# Nanobody designs against a Rhizobium VbhA domain protein

The surface this nanobody covers is mostly helical, with aliphatic and aromatic side chains lying among polar and charged ones. It belongs to an antitoxin VbhA domain-containing protein from Rhizobium sp. NFR07, and the sequence used may be one domain of that protein.

Target sequence: MTQERRRAVFETILKKTEERGDKFEDDPGFRASVEEWITGTIEISDLWERYRALCRMRQSAKAVIRSKLK

Starting nanobody (VHH): QVQLVESGGGSVQAGGSLRLSCAASGNISKIDAMGWFRQGPGKEREGVASIIRSSGRTYYTDSVKGRFTISQDNAKNTIYLQMNSLKPEDTAMYFCAGLDLDIELLYFPFAIDYWGRGTQVTVSS

Predicted structure:
């Protein structure tokens, strides 16, 4: 997938997320990783692994608090 | 809009087989890729298998290759997941996913447009 195609895919995902009334992940580190993926510095599997790592850190904080009883 | 309805979940002994179905209804022209994710107790949701509707091209996560097969029936707007040689670690809630982009969706959970409500698969040892 070309860099141009990768950027178009990402921009489409951002637009769809906003149209759903959701907020796309805004962590600055993850946003930088998306740019690395777009430029071909990392592959999609690397980008996904970074997102999973971010989610794991958040899950650890939530597990300690257990306050996410919504 | 679009509704995804899973079926075929249940309990089975290790080594057994199950076949999941996901029927899509509504504005299905908005679905270019479909697939399966799963979430085990206390675990993150992970991709399992996906298919591009137009090409029939399939993708699998490594842990299910050789054991699971995704397929589609275009006439019924339905995808299937044939799960063979089931292991206790396959125990999870299995979710059908739909994406309005013709890309492999296993690594794009943050972009999934449509989710089913899930069907439980339990594999006992």
């Amino acid at each position: 997938m070309t860099q141009e195609r990768r950027r178009a895919v990402f921009e489409t995902i951002l637009k769809k997320t906003e149209e759903r009334g959701d907020k796309f992940e805004d962590d600055p580190g993850f946003r930088a990783s998306v740019e690395e993926w777009i430029t071909g510095t990392i592959e999609i599997s690397d980008l996904w692994e970074r997102y999973r790592a971010l989610c794991r850190m958040r899950q650890s904080a939530k597990a300690v608090i257990r306050s996410k009883l919504k | 809009q679009v509704q995804l309805v899973e079926s075929g979940g249940g309990s089975v002994q290790a080594g057994g087989s199950l076949r999941l179905s996901c029927a899509a209804s509504g504005n299905i022209s908005k679905i270019d890729a479909m697939g399966w994710f799963r979430q085990g107790p206390g675990k993150e949701r992970e991709g399992v298998a996906s298919i591009i509707r137009s090409s029939g091209r399939t993708y699998y996560t490594d842990s299910v290759k050789g054991r699971f097969t995704i397929s589609q029936d275009n006439a019924k707007n339905t995808i299937y997941l044939q799960m063979n040689s089931l292991k206790p670690e396959d125990t999870a809630m299995y979710f059908c996913a739909g994406l309005d982009l013709d890309i492999e969706l296993l690594y794009f959970p943050f972009a999934i447009d449509y989710w089913g409500r899930g069907t439980q698969v339990t594999v006992s040892s």

All structures and binding effects here are computed estimates that only experiments could confirm. Numbering runs sequentially along each chain and follows no antibody scheme. Every swap is in the binder: position 54 lies in CDR2, and positions 99 to 113 lie in CDR3. The starting nanobody, which the prediction cannot place reliably on the target, is the first point of comparison.

## L101N + I103V + A111D

All told, L101N + I103V + A111D is predicted to bind more weakly than the start. The swaps strip hydrophobic surface from CDR3 and add a negative charge. Neither version settles into a dependable pose, so contacts cannot explain the loss, and the starting sequence stays.

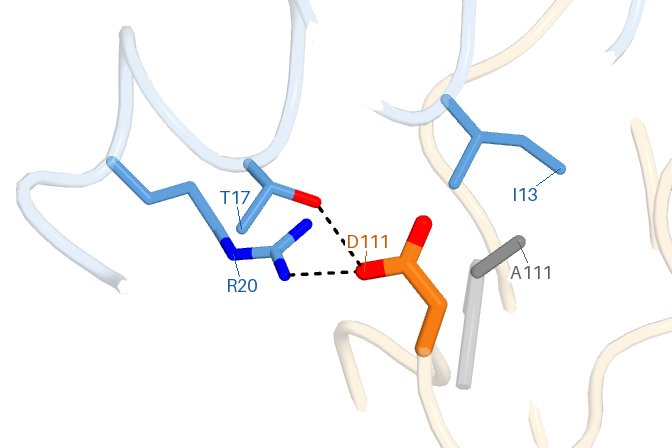
A111D near target Ile13, Thr17 and Arg20, with the old side chain in gray, the new one in orange and target residues in blue, as in all close-ups. Throughout, dashed lines are the polar contacts of just the one model drawn; only those that persist from model to model count as bonds in the text.

## S54A + D100N

The predicted affinity of S54A + D100N seems about the same as that of the start. Binder Ala54 makes no lasting contact, while Asn100 forms a backbone hydrogen bond with target Lys16. That bond brings no clear advantage, and neither swap is kept.

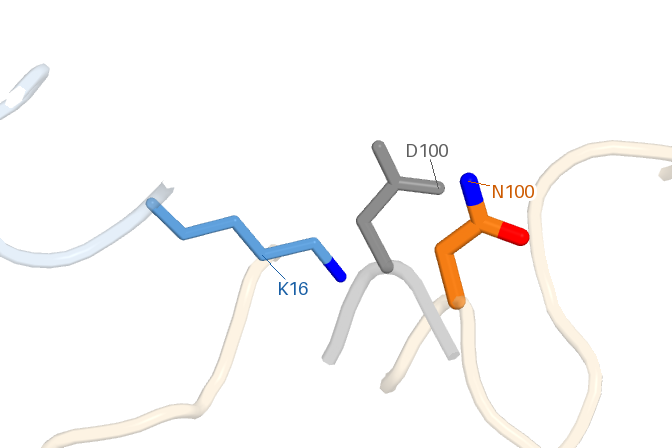
D100N beside target Lys16.

## D100N + Y107I + I112L

The modelled effect of D100N + Y107I + I112L is unfavorable for binding. CDR3 gives up a charge and an aromatic ring and exchanges one aliphatic shape for another. With no trustworthy pose before or after, the cause is unclear, and the start remains the best design so far.

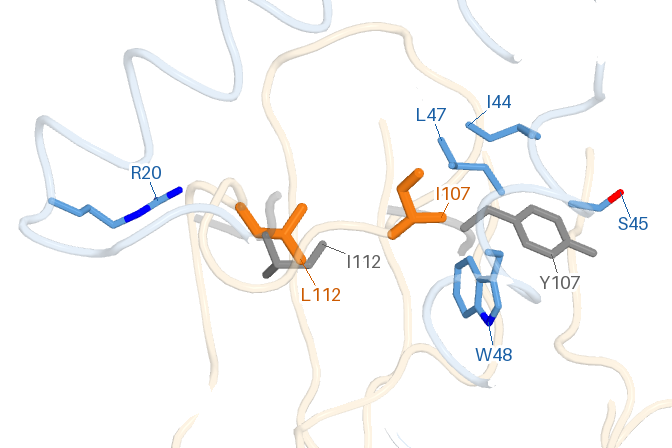
Y107I and I112L with target Arg20, Ile44, Ser45, Leu47 and Trp48.

## L101Y + F110Y

With L101Y + F110Y, predicted binding goes down. The two tyrosines add bulk at binder position 101 and a hydroxyl at 110, but the nanobody's placement is still uncertain and offers no explanation. Both swaps are dropped.

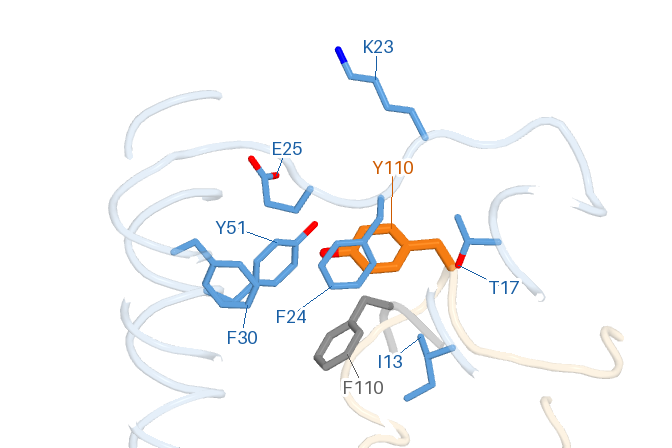
F110Y among target residues including Ile13, Thr17, Phe24 and Tyr51.

## L99T + F108W + I112V

For L99T + F108W + I112V, the predicted outcome is a large gain of affinity. Where the start had no reliable pose, binder Trp108 now nestles among target Phe10, Ile13, Phe24, Trp37, Ile44 and Leu47. Binder Val112 makes a backbone hydrogen bond with target Arg20, and Thr99 only grazes target Lys16.

A broad indole ring suits this aromatic and aliphatic pocket, making Trp108 the likeliest anchor, although the three swaps arrive together and share the credit. All three are carried forward.

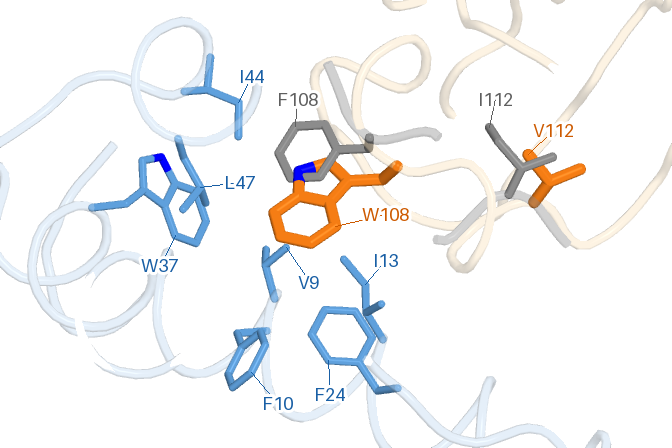
F108W and I112V, with target residues including Phe10, Ile13, Phe24, Trp37, Ile44 and Leu47.

## D102G + Y107L

Relative to the best design so far, D102G + Y107L is expected to bind much worse. Binder Tyr107 had rested against target Ile44, Ser45 and Trp48, while Asp102 only brushed target Met1 and Arg5. The variant has no dependable pose. Leucine may be a poor substitute for the flat ring, and glycine may loosen the loop. The pair is discarded.

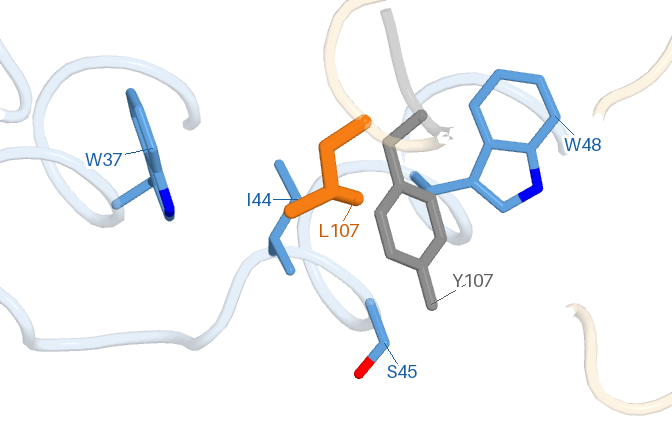
Y107L laid onto the earlier design's pose, near target Trp37, Ile44, Ser45 and Trp48.

## L101S + I103R + F110K

On the whole, L101S + I103R + F110K is predicted to bind far more weakly. Binder Leu101 had lain against target Thr12 and Lys16, and Ile103 against target Val9. Binder Phe110 had covered target Thr17 and Phe24, with a backbone hydrogen bond to Arg20.

No convincing pose survives. The swaps remove hydrophobic packing and bring two positive charges toward a face already bearing lysine and arginine, either of which could hurt. None is kept.

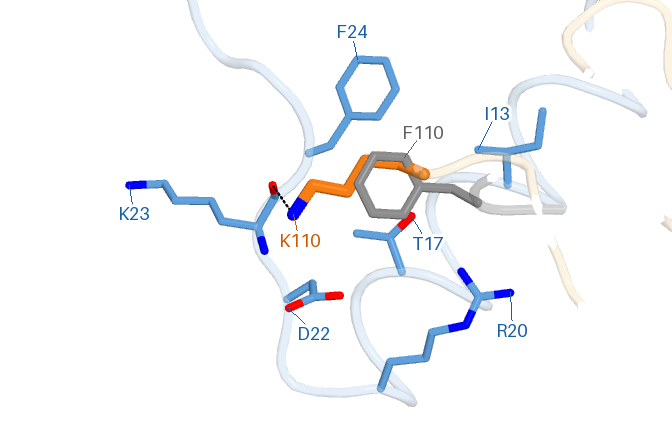
F110K near target Thr17, Arg20, Asp22 and Phe24.

## D100N + W108F

The computed affinity of D100N + W108F appears lower than that of the best design so far. The salt bridge from binder Asp100 to target Lys16 becomes a neutral hydrogen bond. Binder Phe108 still touches target Ile13, Trp37 and Ile44 and picks up Val9, but no longer reaches Phe10, Phe24 or Leu47.

Nearby, binder Pro109 meets target Trp48, Phe110 trades target Thr17 for Tyr51, and Asp113 pairs with target Arg20. These additions apparently fail to offset a less well filled pocket, the lost charge pair, or both. Asp100 and Trp108 stay.

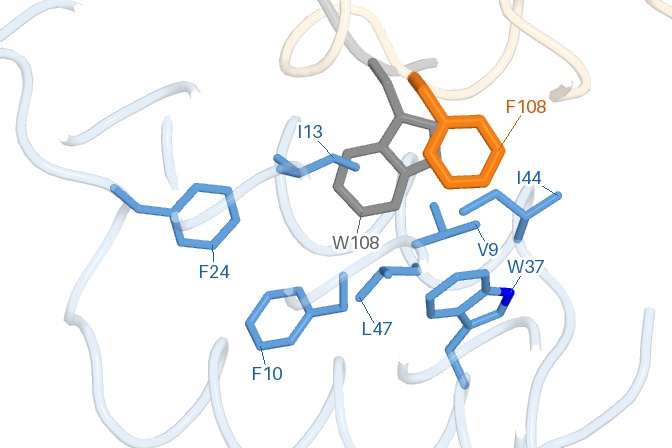
W108F amid target Val9, Phe10, Ile13, Phe24, Trp37, Ile44 and Leu47.

## L105I + A111L + V112I

The modelled effect of L105I + A111L + V112I is strongly unfavorable for binding, although the edited positions keep their roles. Binder position 105 still has no stable partner, 111 still touches target Ile13, and 112 retains its backbone bond with target Arg20.

Binder Asp113 gains a salt bridge to Arg20, while Trp108 loses touch with target Trp37. Extra bulk at 111 and 112 may shift the tryptophan, but the contacts hardly account for so large a drop. The swaps are set aside.

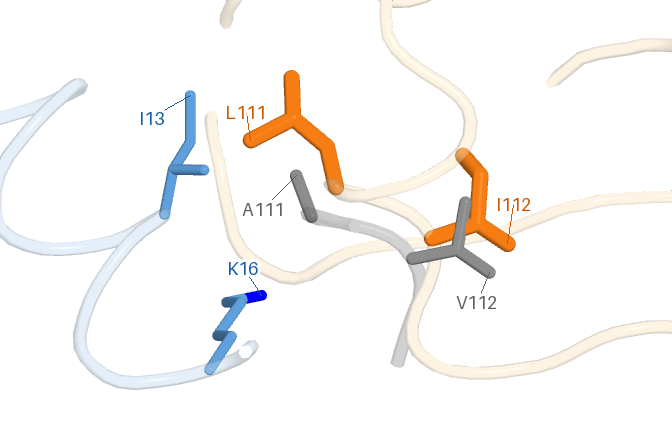
A111L and V112I beside target Ile13 and Lys16.

## I103Y + E104L + Y107F

With I103Y + E104L + Y107F, predicted binding falls sharply. Previously, binder Ile103 sat on target Val9, Glu104 skimmed target Ile44, and Tyr107 lay along target Ile44, Ser45 and Trp48. The variant cannot be placed reliably. Keeping a ring at 107 is not enough here, though the missing hydroxyl cannot be blamed separately from the other two swaps. The best design so far is unchanged.

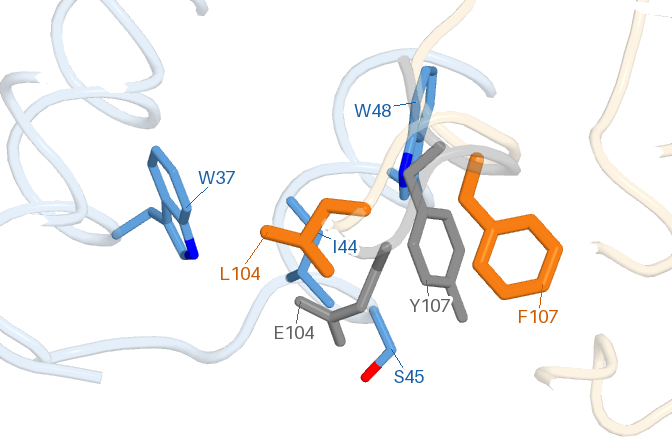
Y107F and E104L near target Trp37, Ile44, Ser45 and Trp48.

## S54G + F110N

For S54G + F110N, the prediction is a large gain of affinity. Binder position 54 has no persistent contact as either serine or glycine. Binder Asn110 preserves the backbone hydrogen bond with target Arg20 and the contact with Phe24, giving up only Thr17. Binder Asp113 also gains a salt bridge to Arg20.

A small, neutral polar side chain may suit this spot beside the arginine better than a phenyl ring does. The new salt bridge is unlikely to be the whole explanation, since it also appeared in two designs that fared worse, and an indirect contribution from Gly54 remains possible. Both swaps are carried forward.

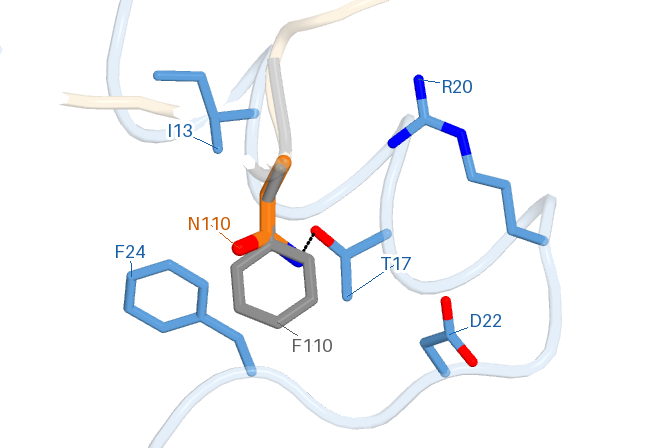
F110N near target Thr17, Arg20, Asp22 and Phe24.

## E104D + Y107G + D113G

Against the new best design so far, E104D + Y107G + D113G is expected to bind much worse. The glycines erase the packing of binder Tyr107 on target Ile44 and Trp48 and the salt bridges from Asp113 to target Lys16 and Arg20. Binder Glu104 had only fringe contact with target Met1 and Ile44, so shortening it seems the lesser change. The pose becomes uncertain, and nothing is kept.

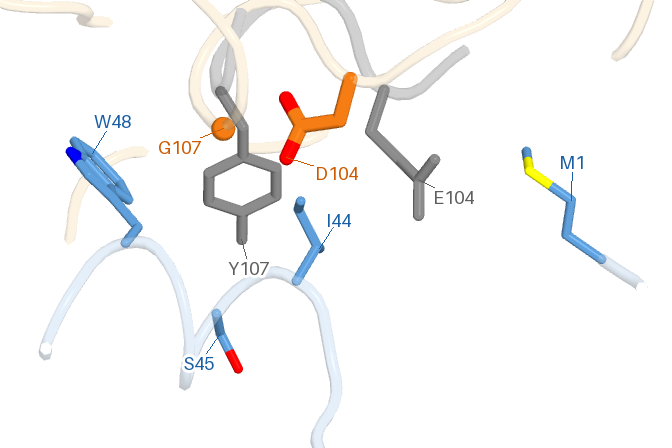
Y107G and E104D with target Met1, Ile44, Ser45 and Trp48.

## L101G + D113V

Overall, L101G + D113V is predicted to bind far more weakly. Binder Leu101 had leaned on target Thr12 and Lys16, and Asp113 had paired with target Lys16 and Arg20. Glycine offers no side chain to pack and valine no charge, so losing both holds on Lys16 plausibly explains why no reliable pose emerges. Both swaps are dropped.

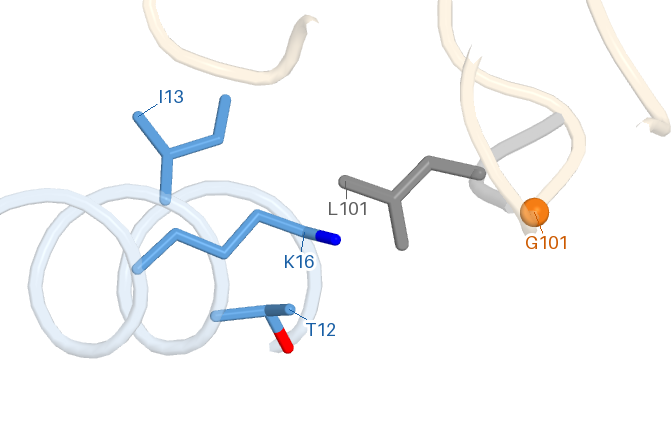
L101G laid onto the earlier design's pose, beside target Thr12, Ile13 and Lys16.

## L101S + Y107I + V112D

The computed affinity of L101S + Y107I + V112D looks far lower than that of the best design so far. The swaps replace the binder leucine on target Thr12 and Lys16, the tyrosine on target Ile44 and Trp48, and the valine with a backbone bond to target Arg20. Although aspartate could in principle attract that arginine, it does not rescue this combination, which lacks a credible pose and is discarded.

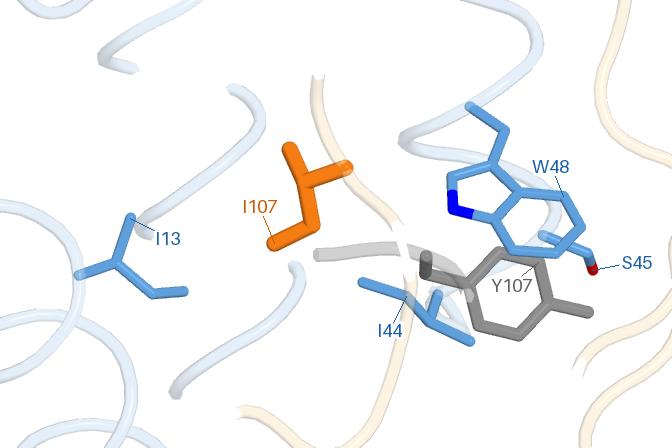
Y107I near target Ile13, Ile44, Ser45 and Trp48.

## I103T + E104Y + Y107N

The modelled effect of I103T + E104Y + Y107N is a steep loss of binding. Polar side chains replace binder Ile103 on target Val9 and Tyr107 on target Ile44 and Trp48, probably a poor match for those hydrophobic partners. A tyrosine at 104, where glutamate only skimmed target Met1 and Ile44, does not compensate. Placement is again unreliable, and the swaps are not kept.

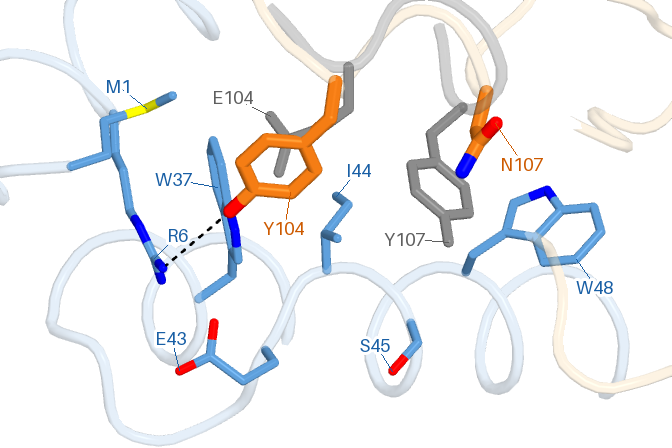
E104Y and Y107N among target residues including Met1, Glu43, Ile44 and Trp48.

## D102G + Y107P + N110L

With D102G + Y107P + N110L, predicted binding goes down a long way, and no dependable pose remains. Binder Asp102 had been at the margin, near target Met1 and Arg5. Proline removes the ring that lay on target Ile44 and Trp48, and leucine replaces the asparagine beside target Arg20 and Phe24. Glycine and proline may also reshape CDR3, so the causes cannot be separated. All three are dropped.

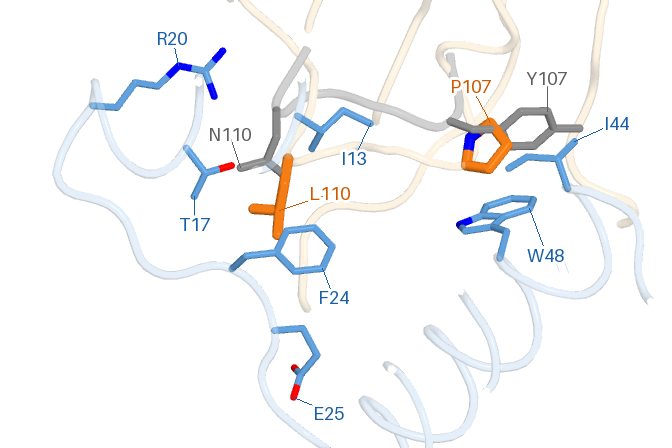
N110L and Y107P with target residues including Arg20, Phe24, Ile44 and Trp48.

## T99G + A111S

For T99G + A111S, the predicted outcome is a loss of affinity. Binder Gly99 loses the threonine's faint contact with target Lys16. Binder Ser111 stays against target Ile13 and adds a backbone hydrogen bond with Lys16, but Leu101 slips off that lysine. The new bond may not repay the lost packing or the cost of a hydroxyl next to isoleucine. Neither swap is kept.

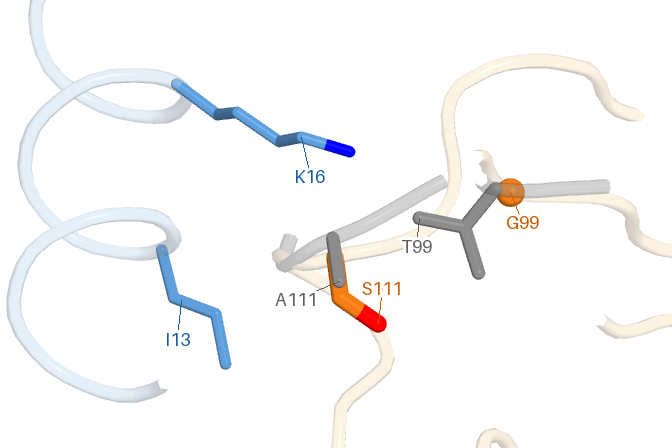
A111S and T99G beside target Ile13 and Lys16.

## The resulting design and what the target wants

The best design overall carries S54G + L99T + F108W + F110N + I112V. It is predicted to bind far better than the start, with moderate confidence in the modelled interface.

Final sequence: QVQLVESGGGSVQAGGSLRLSCAASGNISKIDAMGWFRQGPGKEREGVASIIRGSGRTYYTDSVKGRFTISQDNAKNTIYLQMNSLKPEDTAMYFCAGTDLDIELLYWPNAVDYWGRGTQVTVSS

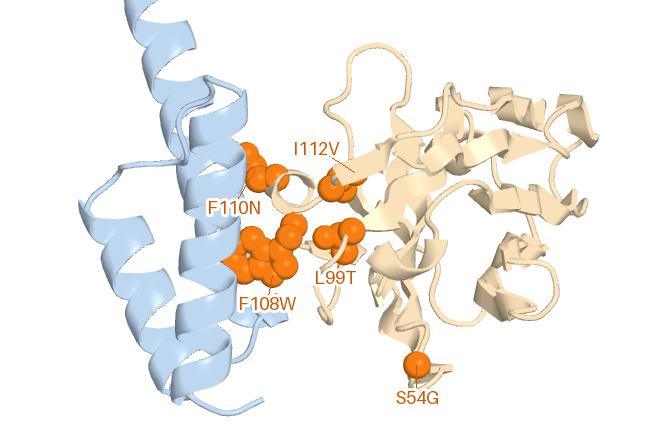
The whole final complex, with the target in pale blue, the binder in pale orange and side chains that differ from the start as orange spheres.

The predictions favor an interface carried by CDR3, with tryptophan at binder position 108 filling the pocket of target Phe10, Ile13, Phe24, Trp37, Ile44 and Leu47. Around it, they favor Tyr107 on target Ile44 and Trp48, aliphatic Leu101 on Thr12 and Lys16, Ile103 on Val9, and a small Ala111 on Ile13.

The target's basic residues appear to want acidic partners: binder Asp100 for Lys16, and Asp113 for both Lys16 and Arg20. Compact Asn110 and Val112 complete that edge through backbone hydrogen bonds with Arg20.

The predictions argue against shrinking Trp108, removing those acids, adding positive charge to CDR3, or crowding position 111. Every design that replaces Leu101, Ile103 or Tyr107 also fares worse. Because swaps always come in groups, these preferences rest on combined outcomes and modelled contacts, and no single residue's contribution is established.